Designing a minibinder against an ISAon1 family transposase protein

The target was the ISAon1 family transposase N-terminal region protein from Muribaculaceae, and the sequence used may represent one domain of it. Its binding site combined a hydrophobic patch, formed by several strands and a short helix, with an acidic rim.

Target sequence: MKTADAFWQFLPEGLDELFEMVKFEKTDQSYDIWLDEKKKLSDEDFRNPNIVARGYTDYVTVQDYPMRGRPVFLHMRKNKWWDKKDQRDILI

Starting binder, 70 residues: MIFSKEEQKKILKKAEKLGKKNGIPYKDALSFARIMLALHSGINATPNMSSFEKYFEKFFRKVKKRRKKQ

The two are predicted to dock like this:
Amino acid sequence: MKTADAFWQFLPEGLDELFEMVKFEKTDQSYDIWLDEKKKLSDEDFRNPNIVARGYTDYVTVQDYPMRGRPVFLHMRKNKWWDKKDQRDILI
Amino acid sequence: MIFSKEEQKKILKKAEKLGKKNGIPYKDALSFARIMLALHSGINATPNMSSFEKYFEKFFRKVKKRRKKQ
């Protein structure tokens, strides 16, 4: 059993469909979990020729419910997309 | 992205309805929505309510599909 599979049990069901766990740390004070949004999210957005991939956002720390008395910090980032028509970064 | 308190309430209520429609436990649907609200609030980008709602629909459909396979 992979360590990541065990920790998905403490997160909302289905989050693993959208995010990949890329790092995990257990300290004396917290659980810290790094989640990167998966590259393949939507067929609709893929069909728009003005939208192109542009790396990731910065990590944002989101606190989830404590796990066995320790706070859980999720360090999450999303794919960043470029809208060529409007010349700006967007989220999908 | 900054949603008003009223918009956040609407998003959470929609997440609850979509979760129920797709057979997702209430706790998971709301926890997911709260996490996504916090994440999007911390990211400086230009989303809109419609894109956010589409994201929820796709998420819940994926979870429902996975549960059927299991």
């Amino acid at each position: 059993m992979k360590t990541a599979d065990a920790f998905w049990q403490f997160l909302p069901e289905g989050l693993d469909e959208l995010f990949e766990m890329v790092k995990f740390e257990k300290t004396d004070q917290s659980y810290d979990i790094w989640l990167d949004e998966k590259k393949k999210l939507s067929d609709e957005d893929f069909r728009n020729p003005n939208i192109v991939a542009r790396g990731y956002t910065d990590y944002v720390t989101v606190q989830d419910y404590p796990m066995r008395g320790r706070p859980v910090f999720l360090h999450m980032r999303k794919n960043k997309w470029w809208d060529k028509k409007d010349q700006r970064d967007i989220l999908i | 992205m900054i949603f008003s308190k009223e918009e956040q309430k609407k998003i959470l209520k929609k997440a609850e309805k979509l979760g129920k429609k797709n057979g997702i436990p209430y706790k998971d649907a709301l926890s997911f929505a709260r996490i996504m609200l916090a994440l999007h609030s911390g990211i400086n980008a230009t989303p809109n309510m419609s894109s956010f709602e589409k994201y929820f629909e796709k998420f819940f459909r994926k979870v429902k599909k996975r549960r059927k396979k299991q």

All structures and binding outcomes described here were computed, not measured.

In the starting model, binder helix 2 lay across the patch, with F32 against target L15 and L18, I35 against target P12, V62, L74 and M76, and L39 against target F19, V60, M76 and K78. Helix 3 faced the rim, where binder R66 paired with target D16 and E17, and binder R67 with target E13. Each variant was built on the best design so far, called the template, and compared with it. Residues below belong to the binder unless assigned to the target.

1. The predicted affinity conferred by F32→N and R67→G trailed that of the template. The variant could not be placed reliably on the target, so its contacts were unknown. Replacing the ring that covered target L15 and L18 with a small polar amide probably cost hydrophobic burial, while glycine could not keep the salt bridge to target E13. Either loss could have been responsible.

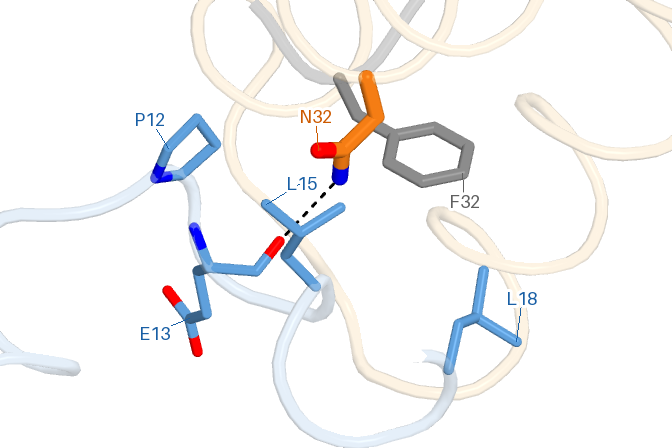
F32→N near target P12, E13, L15 and L18, with the old side chain in gray, the new one in orange and target residues in blue. Each close-up shows one of several predicted models, with close polar atoms joined by dashes; the text goes by what most predictions agree on, which may be fewer bonds.

2. Next came R34→S, K62→R and R67→N, predicted to do essentially nothing to binding. R34 had only grazed target Y65, and the new R62 only brushed target L18, L41 and S42. N67 replaced the salt bridge to target E13 with a hydrogen bond, suggesting that a neutral polar partner could serve there. The template was kept.

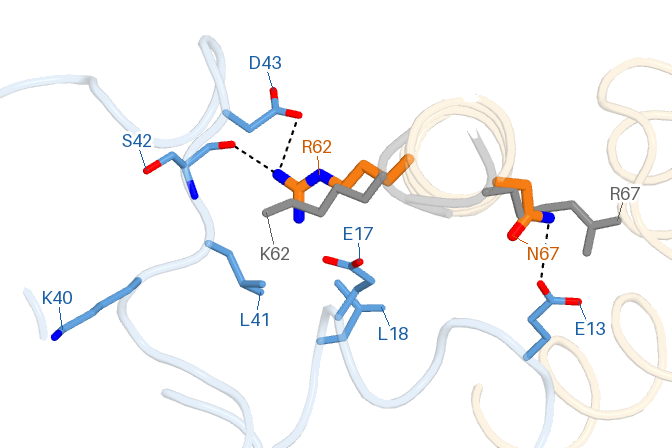
K62→R and R67→N, with target E13, E17, L18, L41 and S42.

3. In the variant with M36→L, L39→W, Y55→L and R66→H, modelled binding was weaker than in the template. No dependable bound structure emerged. M36 and L39 had both rested on target F19, and tryptophan may have been too large for the space leucine filled, although the four changes could not be separated.

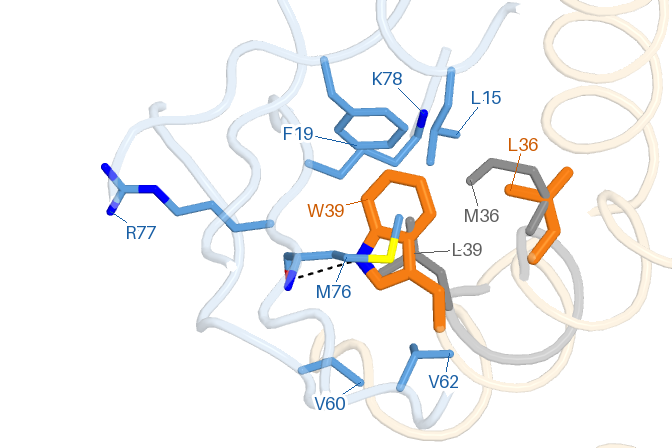
L39→W and M36→L, with target F19, V60, M76 and K78.

4. Predicted affinity for the variant with M36→F, L39→Y and F59→V went down. Again the binding geometry was uncertain. Two new aromatic rings may have crowded the area around target F19, while valine offered less surface than F59 had laid against target G14 and L18.

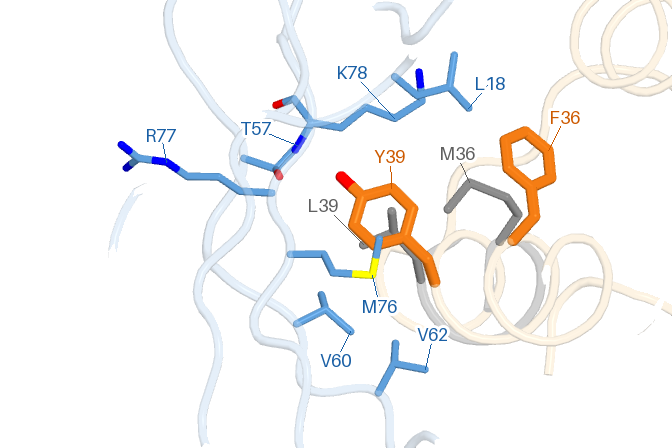
L39→Y and M36→F, with target L18, V60, M76 and K78.

5. The binder with F59→L and V63→I was predicted to be comparable to the template. L59 held on to target L18 but not G14, which I63 and F32 now reached. On helix 2, I35 lost target P12 and L74. Packing seemed to be redistributed without net gain, and neither change was adopted.

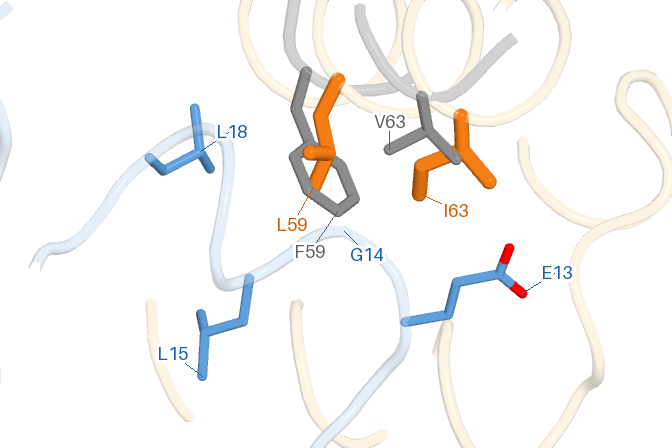
F59→L and V63→I, with target E13, G14, L15 and L18.

6. The computed affinity conferred by S31→D and K58→Y roughly equalled that of the template. D31 stayed against target P12 and added target Y65. Y58 exchanged salt bridges with target E44 and D45 for contact with target L18. Those bridges were apparently dispensable or offset by the new packing, and the template stood.

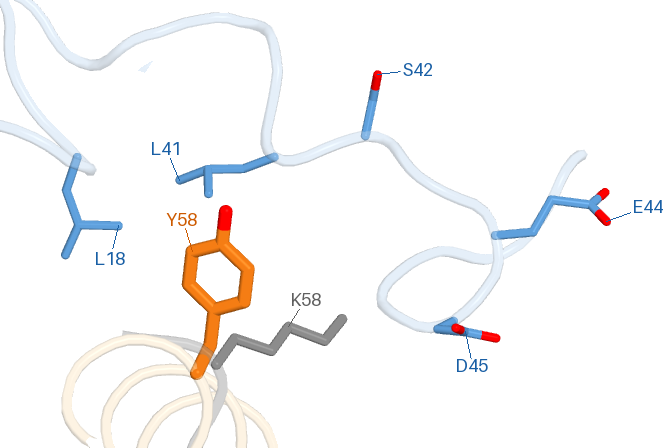
K58→Y, with target L18, E44 and D45.

7. For F32→I with T46→Y, the prediction was no real effect on binding. The shorter, branched I32 touched target P12 instead of L15 and L18. In the loop, Y46 formed a hydrogen bond to target K78, where threonine had made no lasting contact. One change may have compensated for the other; neither was retained.

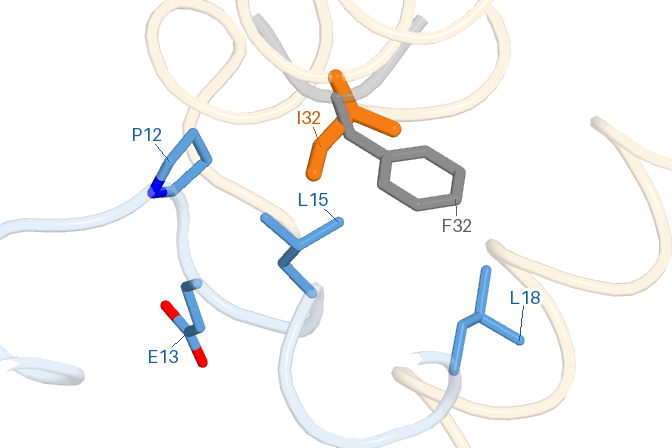
F32→I, with target P12, E13, L15 and L18.

8. In the variant with A38→P and K62→R, predicted binding was about as strong as in the template. P38 met target V62 as alanine had, and R62 gained a salt bridge to target E17. Proline tends to strain helices, and I35 lost target V62, so gains and costs may have cancelled. The template was unchanged.

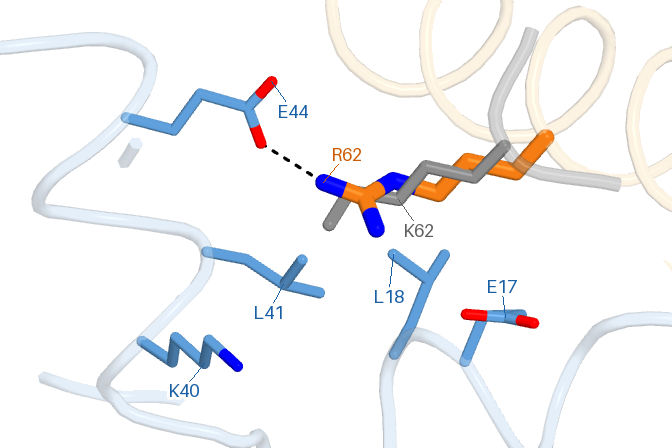
K62→R, with target E17, L18, L41 and E44.

9. Predicted affinity for the variant with L39→I, Y55→V and F59→M stayed about the same. I39 kept target M76 and K78 but lost F19 and V60. M59 preserved the contacts with target G14 and L18, and Y55 had had little contact to lose. An aliphatic residue of leucine's size thus seemed acceptable at 39, though nothing was carried forward.

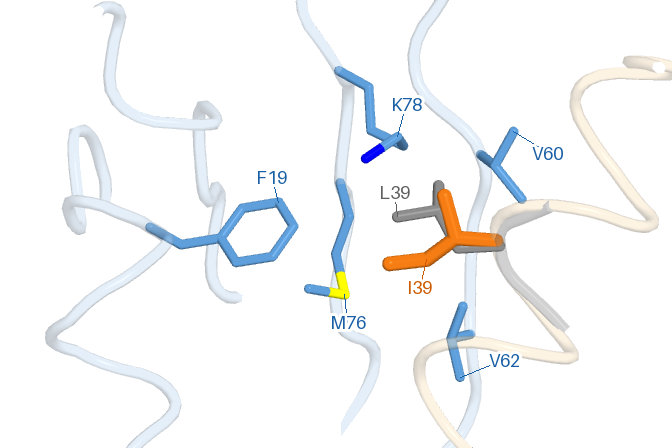
L39→I, with target F19, V60, M76 and K78.

10. The binder with A38→L, Y55→M and R66→H was modelled as comparable to the template, which it did not replace. L38 still lay against target V62, and M55 made no persistent contact. H66 gave up the salt bridges to target D16 and E17, which suggested that these were not essential.

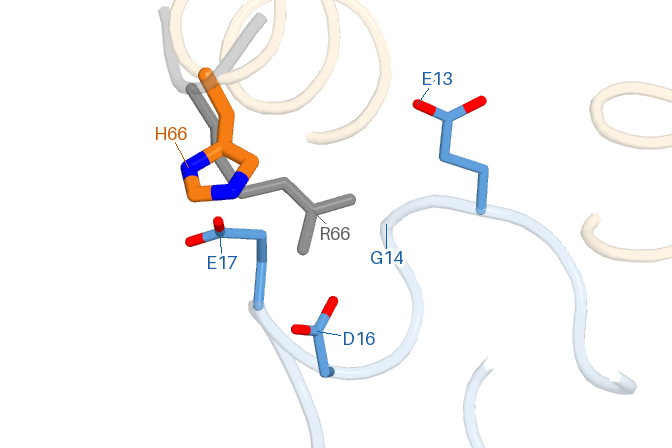
R66→H, with target E13, G14, D16 and E17.

11. The predicted affinity conferred by G42→Q and K54→Q far exceeded that of the template. Glycine had scarcely reached target V60, whereas Q42 rested on target T57. K27, L39 and I43 gained target Y65, R77 and D89, respectively, although I35 and A38 lost some packing. Glutamine may have extended the interface and steadied the end of helix 2, since it favors helices more than glycine does. Position 54 had no stable contact before or after, but an indirect contribution remained possible. This variant became the template.

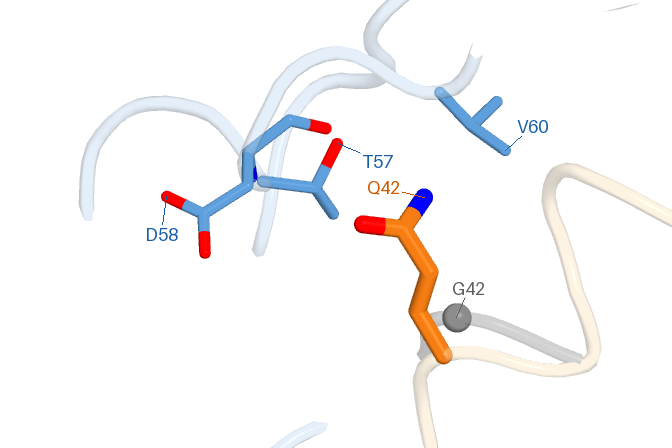
G42→Q, with target T57, D58 and V60 and the old binder superimposed on the new pose.

12. Next were L30→K, M36→Y and R66→Y, predicted to reduce binding. Position 30 remained at the fringe of target Y65. Neither tyrosine engaged the target, so the packing of M36 on target F19 and the salt bridges of R66 disappeared. D28 also lost its hold on target P12 and E13. Since variant 10 had tolerated losing those bridges, they were unlikely to be the whole explanation.

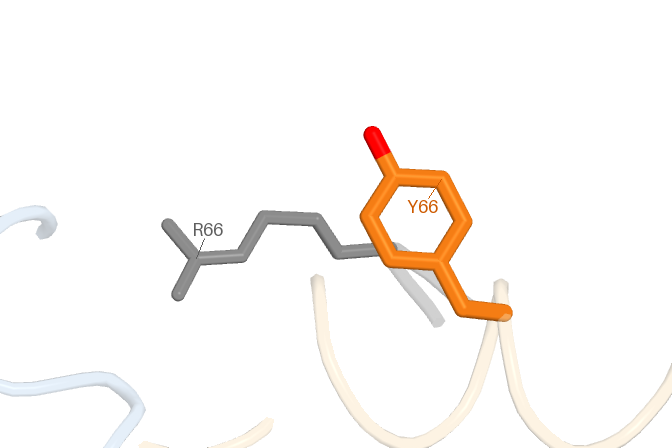
R66→Y, with the old binder superimposed on the new pose and no target residue near enough to draw.

13. In the variant with D28→G, L39→Y, V63→M and R67→G, computed binding was far weaker than in the template. Y39 lost target F19 but kept its other neighbors and hydrogen-bonded to the backbone of target K78, while M63 added target G14. The glycines removed both the hydrogen bond from D28 to the backbone of target E13 and the salt bridge from R67 to its side chain. Losing this grip, perhaps along with helix stability, plausibly outweighed the gains.

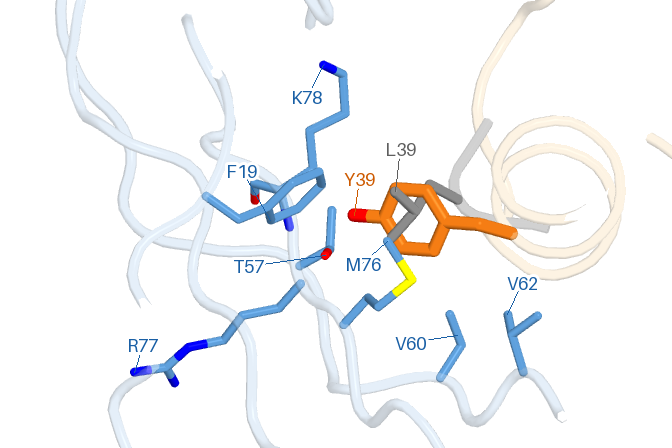
L39→Y, with target F19, V60, M76, R77 and K78.

14. Predicted affinity for the variant with E16→A, K27→R, K62→V and R66→K went up. V62 settled against target E17, where lysine had made no lasting contact. K66 kept the salt bridge to target D16 and still touched E17, R27 stayed on target Y65, and A16 lay outside the interface. Q42 traded target T57 for a hydrogen bond to the backbone of target D58. The added packing at 62 may have helped, but no change was isolated. All four entered the template.

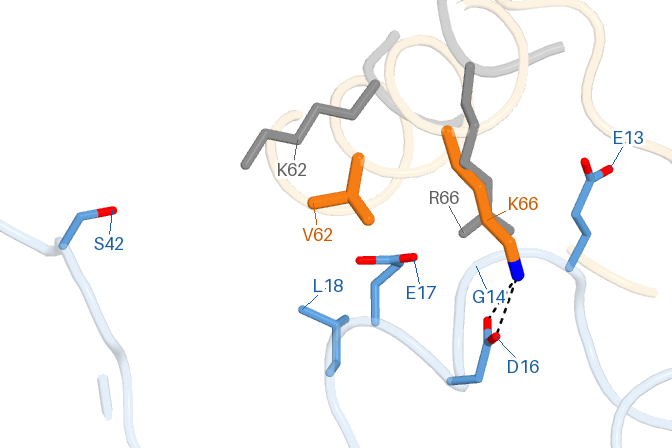
R66→K and K62→V, with target E13, D16, E17 and L18.

15. The binder with F32→M and I43→E was predicted to be weaker than the template. M32 touched target P12 and L15 but no longer L18. E43 lost the packing of isoleucine on target D89 and L91, and H40 also let go of target L91. A carboxylate was probably a poor match for a leucine and a like-charged aspartate, though the lost ring at 32 may also have mattered.

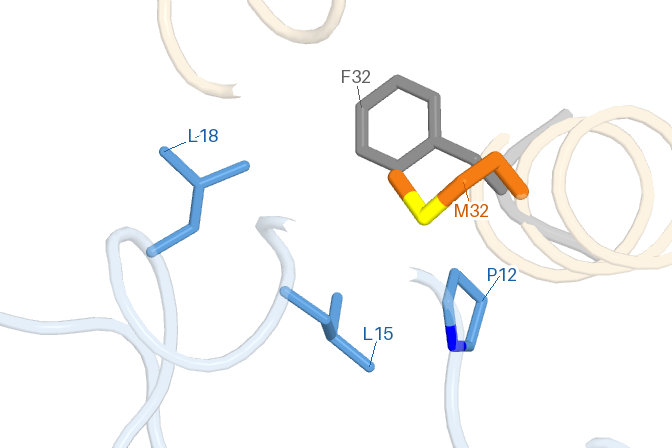
F32→M, with target P12, L15 and L18.

16. The expected affinity conferred by L39→N, H40→F, I43→A and R67→M fell far below that of the template. No trustworthy placement was obtained. The replaced residues had covered target F19, V60, M76, K78 and L91 and paired with target E13. Making 39 polar, shrinking 43 and removing the charge at 67 probably weakened several anchors at once.

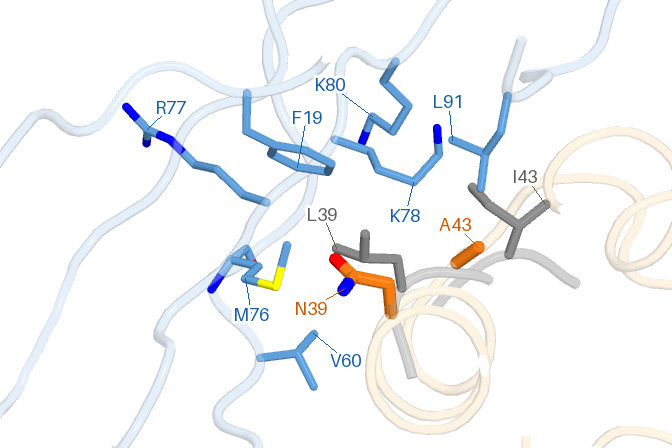
L39→N and I43→A, with target F19, V60, M76, K78 and L91.

17. For N44→D, Y55→K and F60→I, the prediction was enhanced binding. None of the new side chains made a sustained contact. The packing of Y55 on target I92 vanished, as did that of H40 on target K78 and the hydrogen bond from Q42 to target D58. The contacts therefore did not explain the improvement. All three changes joined the template.

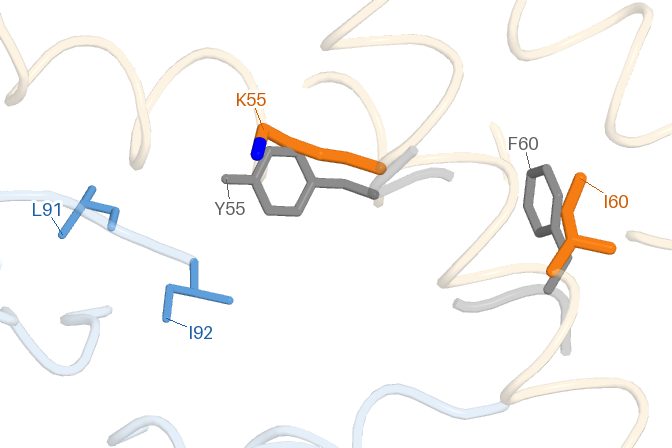
Y55→K and F60→I, with target L91 and I92.

18. In the variant with D28→E, R34→E, K58→R and R67→H, modelled binding was far weaker than in the template. E28 kept the backbone hydrogen bond to target E13 but brought its negative charge close to that glutamate, while H67 lost the salt bridge to it. E34 gained a hydrogen bond to target Y65, and R58 had no stable partner. The binder shifted, and R27 lost target Y65. Poorer charge complementarity with the acidic rim was a plausible cause.

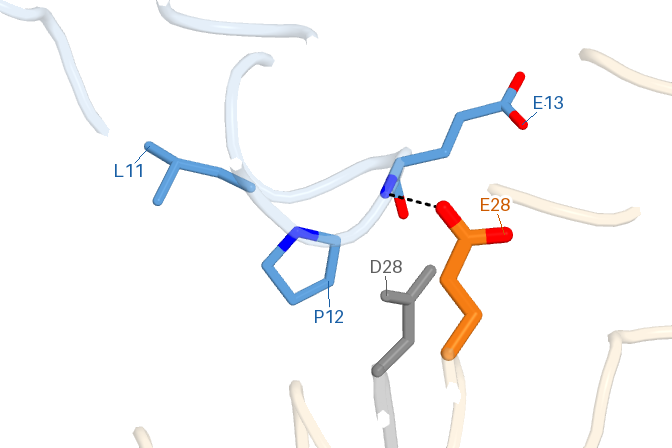
D28→E, with target L11, P12 and E13.

The best design was variant 17, predicted to bind far better than the starting binder. It carried E16→A, K27→R, G42→Q, N44→D, K54→Q, Y55→K, F60→I, K62→V and R66→K.

Final sequence: MIFSKEEQKKILKKAAKLGKKNGIPYRDALSFARIMLALHSQIDATPNMSSFEQKFEKFIRVVKKKRKKQ

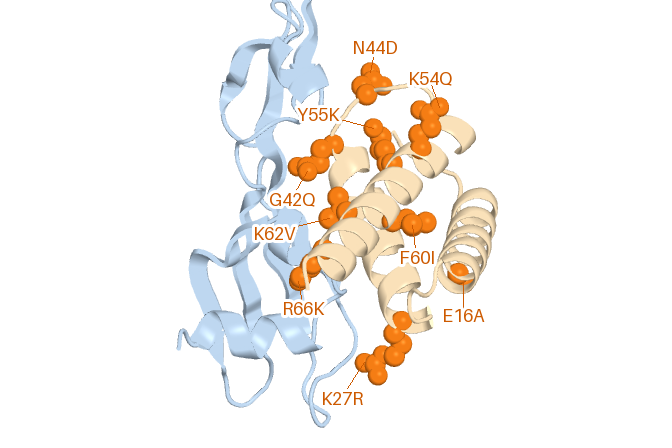
The final complex, with the target in pale blue, the binder in pale orange and side chains that differ from the start as orange spheres.

Because every variant combined changes, the lessons for single positions were inferences. The predictions favored a hydrophobic face along helix 2 and the following loop: F32 on target L15 and L18, I35 on target L74 and M76, a leucine-sized aliphatic residue at 39 among target F19, V60, M76 and K78, and I43 on target D89 and L91. The largest predicted gain came with glutamines at 42, beside target T57, and at 54. At the rim, the predictions favored D28 bonded to the backbone of target E13, a partner for that glutamate's side chain at 67 (arginine, with asparagine tolerated), and V62 and K66 against target E17 and D16. Positions 38, 55 and 59 were more permissive.

The changes to avoid, each seen only in variants with weaker predicted binding, were aromatic or polar residues at 39, aromatics at 36, asparagine or methionine at 32, a small or acidic residue at 43, glycine or glutamate at 28, and any residue at 67 that let go of target E13.